Client: Which surface of the target, a bacterial plasmid stabilization protein, does this nanobody cover?

The target sequence is MNYAFHPEALQEYLDGVSWYAHISPRVAEAFILDAEGAIERILTHPRAWPVLEDDVRRCLLKRFPFAIYYCIEDAAITLYAVMHTSRRPGYWRSRTE

The starting nanobody is EVQLVESGGGLVQPGGSLRLSCAASGFSVGLRRMAWFRQAPGKEREFVAESDIGAPTKYGASVVGRFTMSRDDSKNTVYLQMNSLRAEDTAVYYCAAGLPGVDSNEFLYWGQGTLVTVSS

Folding the sequences together gives this model.
């Protein structure tokens, strides 16, 4: 199954990498591996997480306080947000339109 | 365990072509900044090409127009297609992986290299 980032979700992912890189390259690497694991789980089991709203589902990272919000469209996955869990959900709703 | 393994090097005539491969294990190339470097005998390591998520591929001035870098995420492999080879392209070619979106010369992982010899 293929996937793509919404442009703002890609920027959020890159911002997360940059944030942790300022701590150390090793911490940033761990964040990337955690995000890779989450994406792999989504691609392997895309319907394993419940729909929250507007066909959007959420997968939490295992080590870092982030979640990936995504939709399934025509057998492809779109990642709509890479969100720090302290943020209010829903700021990404315009991305699904 | 993270590894980068280059292959496809060899002897080729000037004007010829080679395709180098870099197979990655222990991480996904699709979420990383990936690069090719080369080092000729007695010279400093030279930037060849870089592919970063969400950015256009960048090339060193000495190879632009002749070399093309690409990725195959399904095989977790990056490639360097080298066309119109010249004697000055003779070098050990290295694959490297770094942090995506971070404008840094620091790369976390390096391959062992593959030798390309361009000789008439």
């Amino acid at each position: 199954m293929n996937y793509a980032f919404h442009p703002e979700a890609l920027q959020e992912y890159l911002d997360g990498v940059s944030w942790y890189a300022h701590i150390s390259p090793r911490v940033a690497e761990a964040f990337i591996l955690d995000a890779e694991g989450a994406i792999e789980r989504i691609l392997t089991h895309p319907r394993a997480w419940p729909v929250l709203e507007d066909d959007v589902r959420r997968c939490l990272l295992k080590r870092f306080p982030f979640a990936i919000y995504y939709c399934i469209e025509d057998a492809a996955i779109t990642l709509y947000a890479v969100m720090h869990t302290s943020r209010r959900p829903g700021y990404w709703r315009s991305r699904t339109e | 365990e993270v590894q980068l393994v280059e292959s496809g090097g060899g002897l080729v005539q000037p004007g010829g072509s080679l395709r180098l491969s870099c197979a990655a294990s222990g991480f996904s190339v699709g979420l990383r900044r990936m690069a090719w470097f080369r080092q000729a005998p007695g010279k400093e390591r030279e930037f060849v090409a870089e592919s970063d998520i969400g950015a256009p591929t960048k090339y060193g001035a000495s190879v632009v127009g002749r070399f093309t870098m690409s990725r195959d995420d399904s095989k977790n492999t990056v490639y360097l297609q080298m066309n119109s080879l010249r004697a000055e392209d003779t070098a050990v070619y290295y694959c490297a992986a770094g942090l995506p979106g971070v404008d840094s010369n620091e790369f976390l992982y390096w391959g062992q290299g593959t030798l390309v010899t361009v000789s008439s």

Consultant: A mostly helical face that mixes hydrophobic side chains with glutamates. In the binder's CDR1 loop, L31 lies against target F5, Y13, E36 and I39, S28 makes a backbone hydrogen bond to E36, and R32 forms salt bridges with E29 and E36. In CDR2, I53 meets target L10. In CDR3, L99 covers target P25 and A28, P100 covers Y13, L14, V17 and I32, and L108 and Y109 rest on E29. All structures and binding outcomes here are computed, and none is measured.

Client: How would binding shift if the binder took on L99F?

Consultant: It would probably not shift. Phenylalanine keeps leucine's contacts with target P25 and A28 and adds E29 and I32, but binder P100 loses I32. The larger ring may simply redistribute the packing within CDR3. The working design keeps L99.

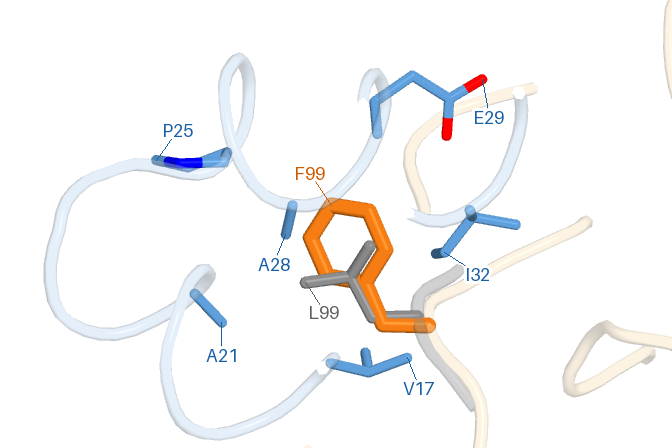
L99F, with the old side chain in gray, the new one in orange, and target V17, A21, P25, A28, E29 and I32 in blue. Throughout, dashed lines are the polar contacts of just the one model drawn; some don't hold up in repeat predictions, and the text doesn't count them.

Client: Is the L31F variant a stronger or weaker binder than the working design?

Consultant: Weaker, by prediction. Phenylalanine retains target E36 and I39 and reaches Y3, but gives up F5 and Y13, including the backbone hydrogen bond to Y13. Binder P100 also loses Y13. The ring seems to fit poorly where leucine sits, so L31 stays.

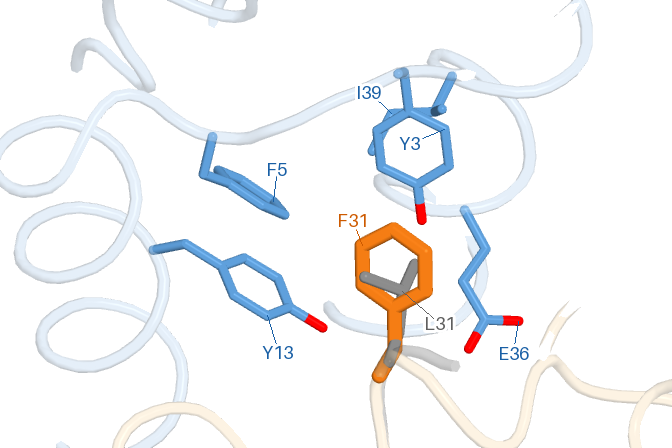
L31F beside target Y3, F5, Y13, E36 and I39.

Client: How would L108T change the binder's engagement with the target?

Consultant: It is expected to leave engagement unchanged. Leucine rests on target E29, while the smaller threonine only grazes it, suggesting that this leucine contributes little. The edit is not kept.

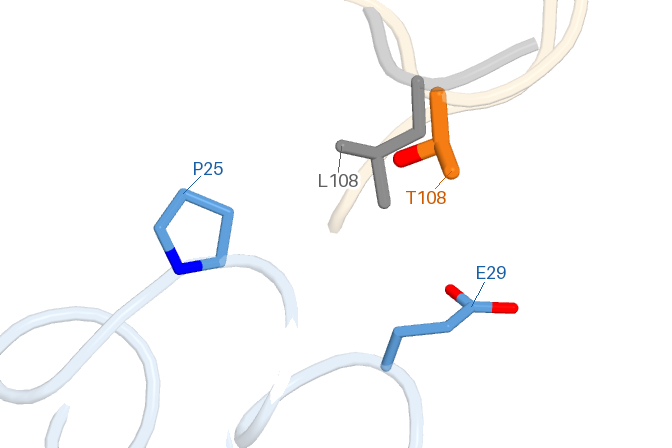
L108T beside target P25 and E29.

Client: Does L99M strengthen binding?

Consultant: No, predicted binding gets weaker. Methionine keeps target P25 and trades A28 for V17, A21 and I32. Meanwhile, binder L31 loses both its packing and its hydrogen bond with target Y13. The flexible chain may find new contacts at CDR1's expense. Leucine stays.

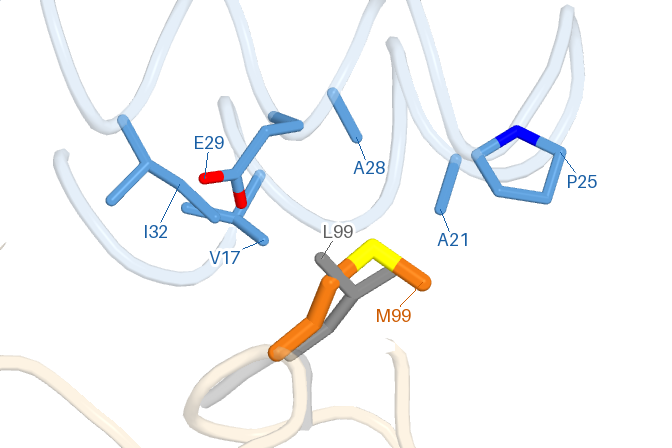
L99M among target V17, A21, P25, A28, E29 and I32.

Client: Characterise the binding outcome of L99R/P100M.

Consultant: Severely impaired binding is predicted, with no reliable placement on the target. Adding a charge and removing a rigid, well-packed proline could each disrupt this hydrophobic stretch of CDR3, but this round cannot separate them. Neither is kept.

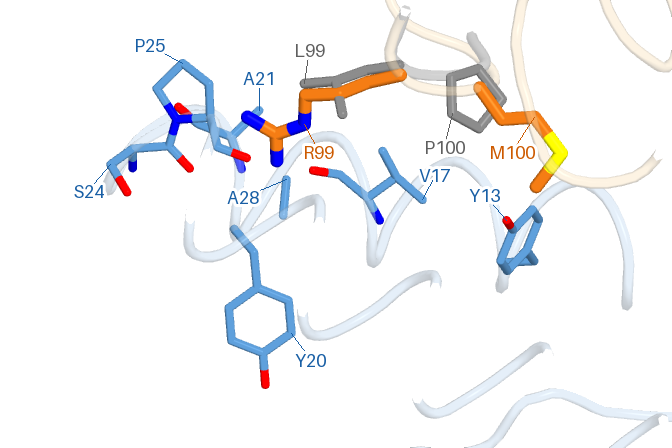
L99R/P100M laid onto the earlier design's pose, with target Y13, V17, Y20, A21, S24, P25 and A28.

Client: Judge the L99V variant: does binding drop?

Consultant: Yes, predicted binding drops. Valine holds target A28 but loses P25, and binder P100 loses target Y13. It is probably too short to span P25 and A28 as leucine and phenylalanine do. The working design remains the starting sequence.

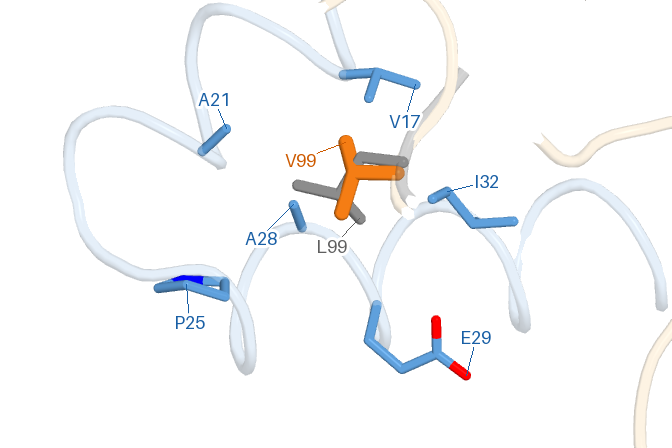
L99V among target V17, A21, P25, A28, E29 and I32.

Client: How would binding shift with F27L?

Consultant: It would probably strengthen. In CDR1, phenylalanine only brushes target L33 and E36, and leucine brushes just E36, so the contacts do not explain the gain. The smaller side chain might let the loop settle differently. F27L enters the working design.

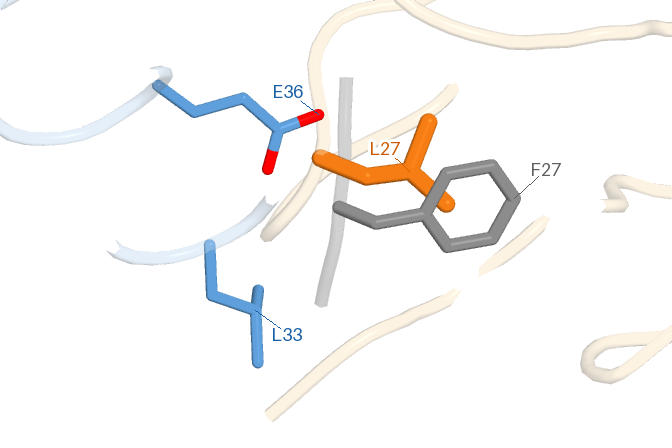
F27L near target L33 and E36.

Client: Does G54M make a stronger or weaker binder than that working design?

Consultant: Stronger, as modelled. Glycine makes no lasting target contact from this CDR2 position, whereas methionine reaches target L10 and L14. Binder I53 gains L14 too, although binder L31 loses target I39. Covering the target's leucines with nonpolar side chains plausibly helps. G54M is carried forward.

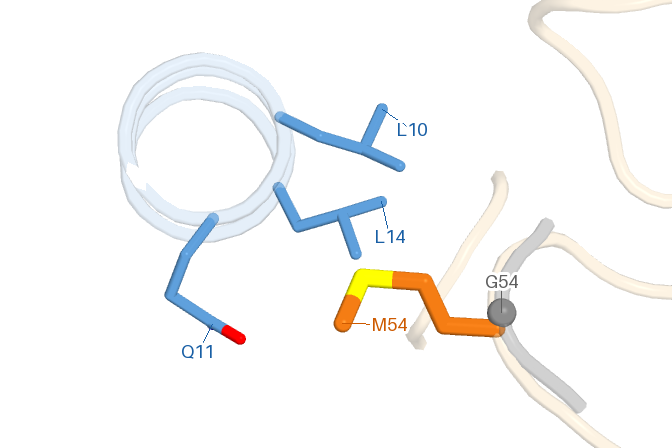
G54M beside target L10, Q11 and L14.

Client: What would L31E/L99R do to engagement?

Consultant: It is predicted to weaken engagement greatly, leaving no trustworthy bound arrangement. The binder's leucines cover target F5 and Y13 on one side and P25 and A28 on the other. Burying charges there is probably costly, though each edit's share is unknown. Both are set aside.

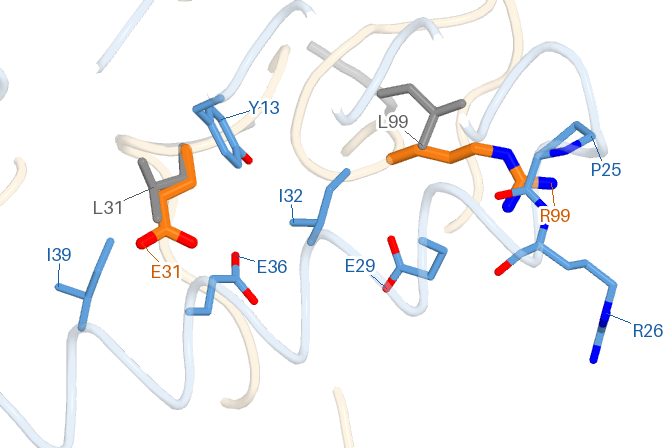
L31E/L99R laid onto the earlier design's pose, with target Y13, P25, R26, E29, I32, E36 and I39.

Client: Does S28D strengthen binding?

Consultant: No, computed binding gets much weaker. Aspartate keeps the backbone hydrogen bond to target E36 and adds a hydrogen bond to Y3, but both this position and binder L31 stop packing against E36. Repulsion between neighbouring carboxylates is a likely cause, apparently outweighing the new bond. S28 stays.

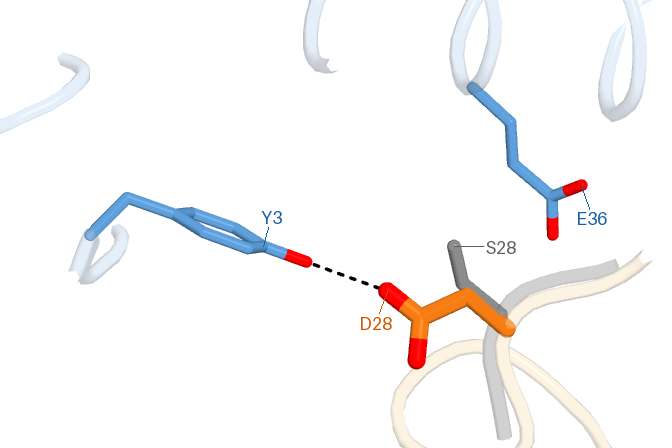
S28D beside target Y3 and E36.

Client: How would you characterise binding with L31H/L99W?

Consultant: Heavily impaired in the prediction, and too uncertain in position to assign contacts. Histidine brings polarity to the spot beside target F5 and Y13, while tryptophan may be too bulky beside P25 and A28. Either or both could be responsible, and the leucines remain.

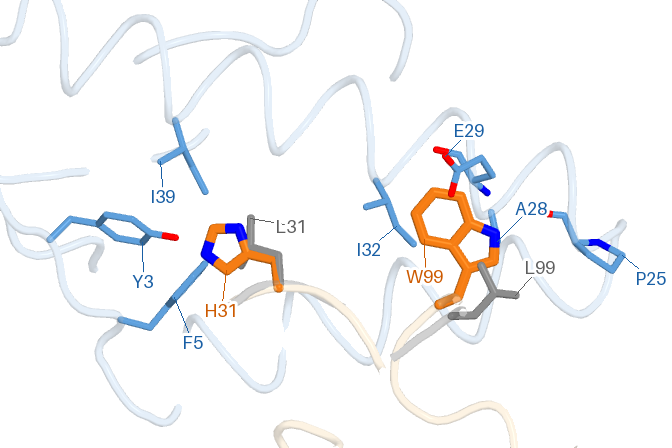
L31H/L99W laid onto the earlier design's pose, with target Y3, F5, P25, A28, E29, I32 and I39.

Client: Judge L31Q/L108I: does binding drop?

Consultant: Yes, it is expected to drop sharply, again without a dependable placement. Glutamine puts a polar amide where leucine meets target F5 and Y13, and isoleucine changes the shape facing E29. Earlier rounds make binder position 31 the likelier cause, but neither edit is isolated. Neither is kept.

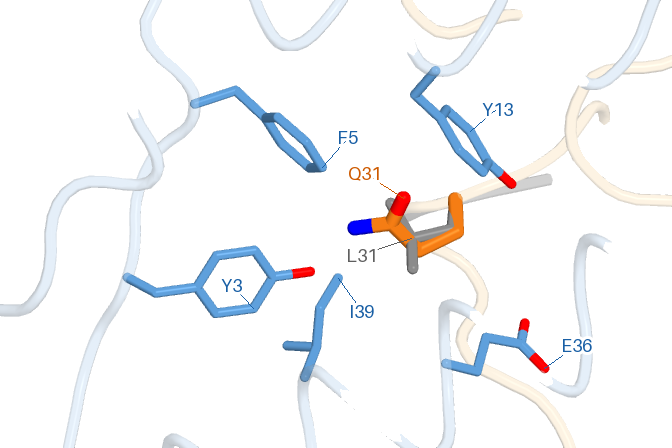
L31Q laid onto the earlier design's pose, with target Y3, F5, Y13, E36 and I39.

Client: How would binding shift if the binder took on S28T?

Consultant: It would probably stay level. Like serine, threonine lies against target E36 and makes the backbone hydrogen bond to it. A small, neutral side chain seems sufficient, and the working design retains serine.

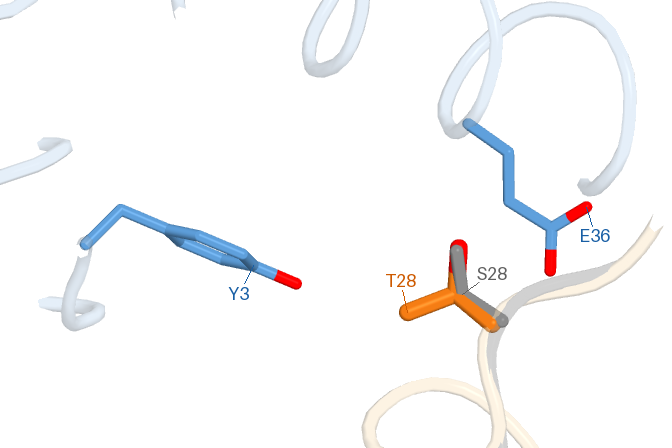
S28T beside target Y3 and E36.

Client: Is the I53F variant stronger or weaker than the working design?

Consultant: Far weaker, by prediction. Phenylalanine touches target L10 and L14 just as isoleucine does, and binder L31 even regains target I39, so the contacts leave the loss unexplained. A flat ring may suit this surface less well than a branched chain. I53 stays.

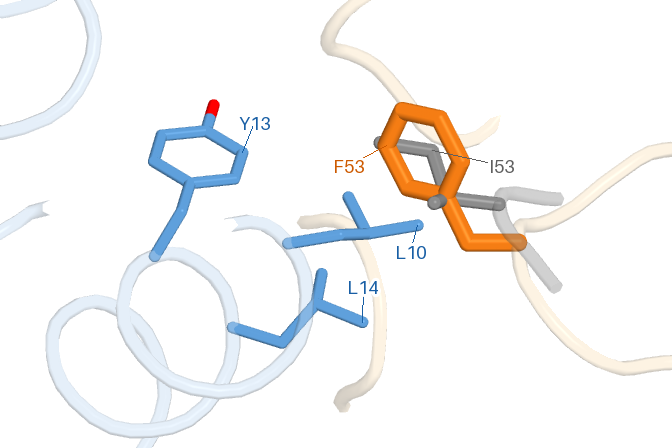
I53F beside target L10, Y13 and L14.

Client: How would G30R/L108F change engagement?

Consultant: It strengthens modelled engagement. In CDR1, where glycine has no stable contact, arginine lies against target Y3 and hydrogen-bonds to its backbone. In CDR3, phenylalanine keeps target E29 and extends to P25 and R26, while binder V102 gains target S18. The pair appears to widen the interface at both ends, though neither edit can take the credit alone. Both join the working design.

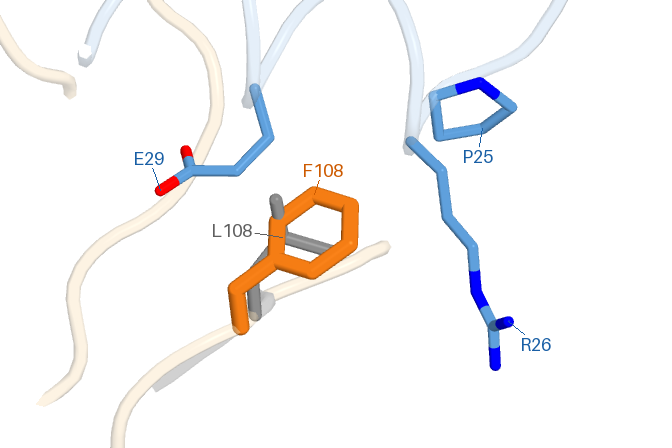
L108F beside target P25, R26 and E29.

Client: Does G26S strengthen binding?

Consultant: No, predicted binding stays about the same. This CDR1 glycine skims target L33 and E36, while serine hydrogen-bonds to E36. Such a bond may do little more than replace one with water. The edit is not kept.

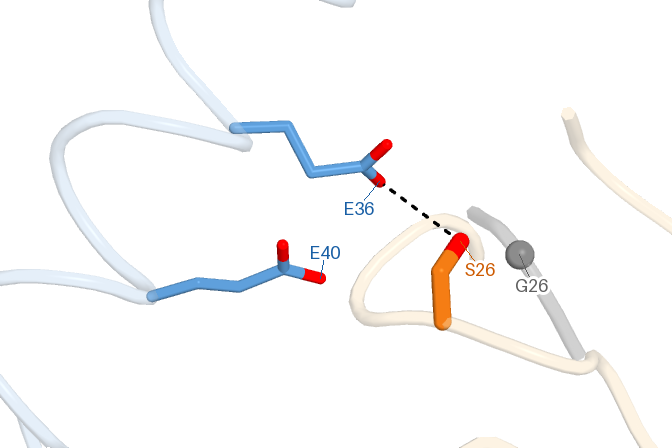
G26S near target E36 and E40.

Client: Characterise the outcome of M54G.

Consultant: Essentially unchanged binding is predicted. By this round methionine touches only target L10, and returning to glycine removes that contact. Its earlier benefit may matter less now that the interface is broader elsewhere. With no gain from reverting, M54 stays.

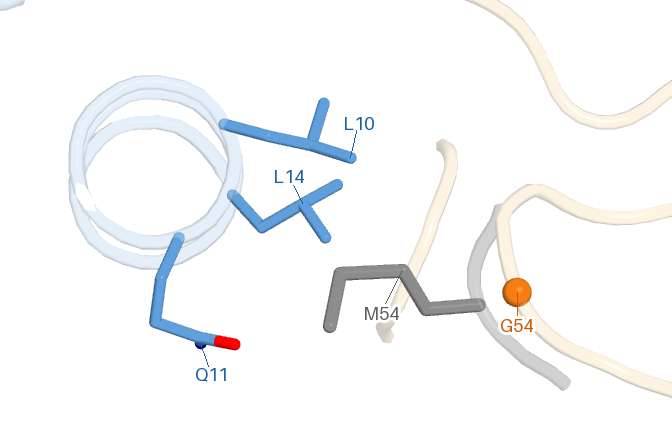
M54G beside target L10, Q11 and L14.

Client: Judge R32W/V102N: does binding drop?

Consultant: No, it is expected to hold steady. Tryptophan gives up arginine's salt bridges to target E29 and E36, but keeps I32, adds L33 and hydrogen-bonds to E36. Asparagine loses valine's contact with target S18 and only grazes A21. Binder S28 swaps packing on E36 for a further hydrogen bond, and binder Y109 stops packing on E29. Gains and losses may cancel, and neither edit is kept.

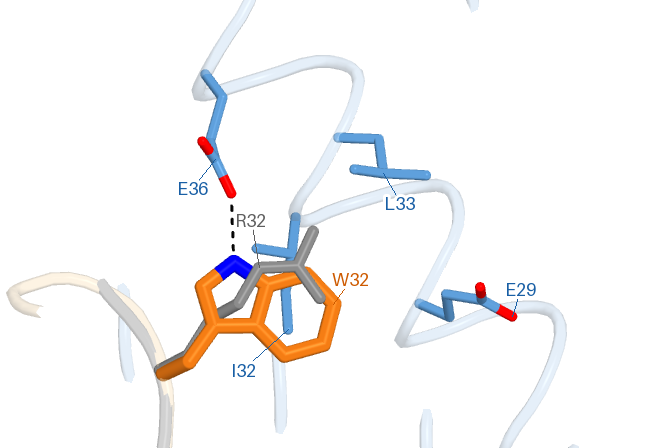
R32W beside target E29, I32, L33 and E36.

Client: Which design is best overall?

Consultant: The one carrying F27L/G30R/G54M/L108F. It is predicted to bind far better than the start, with a confidently modelled interface.

Its sequence is EVQLVESGGGLVQPGGSLRLSCAASGLSVRLRRMAWFRQAPGKEREFVAESDIMAPTKYGASVVGRFTMSRDDSKNTVYLQMNSLRAEDTAVYYCAAGLPGVDSNEFFYWGQGTLVTVSS

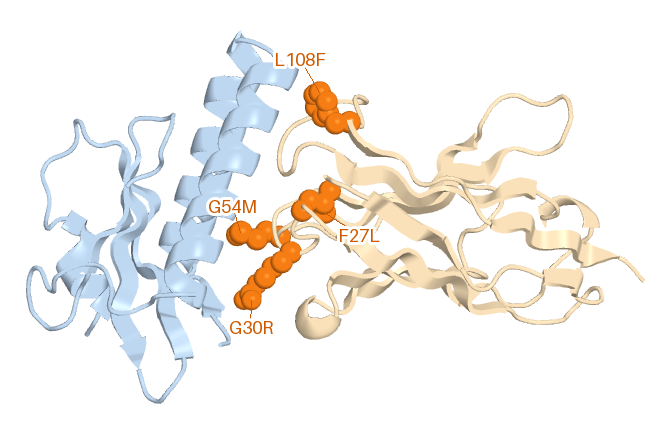
The whole final complex, with the target in pale blue, the binder in pale orange and the side chains that differ from the start as orange spheres.

Client: What does this target want from a binder?

Consultant: The predictions favor a closely fitted hydrophobic core: binder L31 against target F5 and Y13, I53 against L10 and L14, P100 against Y13, L14, V17 and I32, and leucine or phenylalanine at 99 spanning P25 and A28.

Around it, they favor serine or threonine at binder position 28, next to target E36, and leucine over phenylalanine at 27. Binder R32 and Y109 pair with the target's glutamates, though the salt bridges appear replaceable. At the edges, binder R30 and F108 are favored together, reaching target Y3 and the P25, R26 and E29 patch. Methionine at binder position 54 helps in one background and seems dispensable in another.

On the binder, the predictions argue against aspartate at 28, phenylalanine at 31 or 53, and valine or methionine at 99. Charged or polar replacements in the core also look risky, although that evidence comes only from paired edits.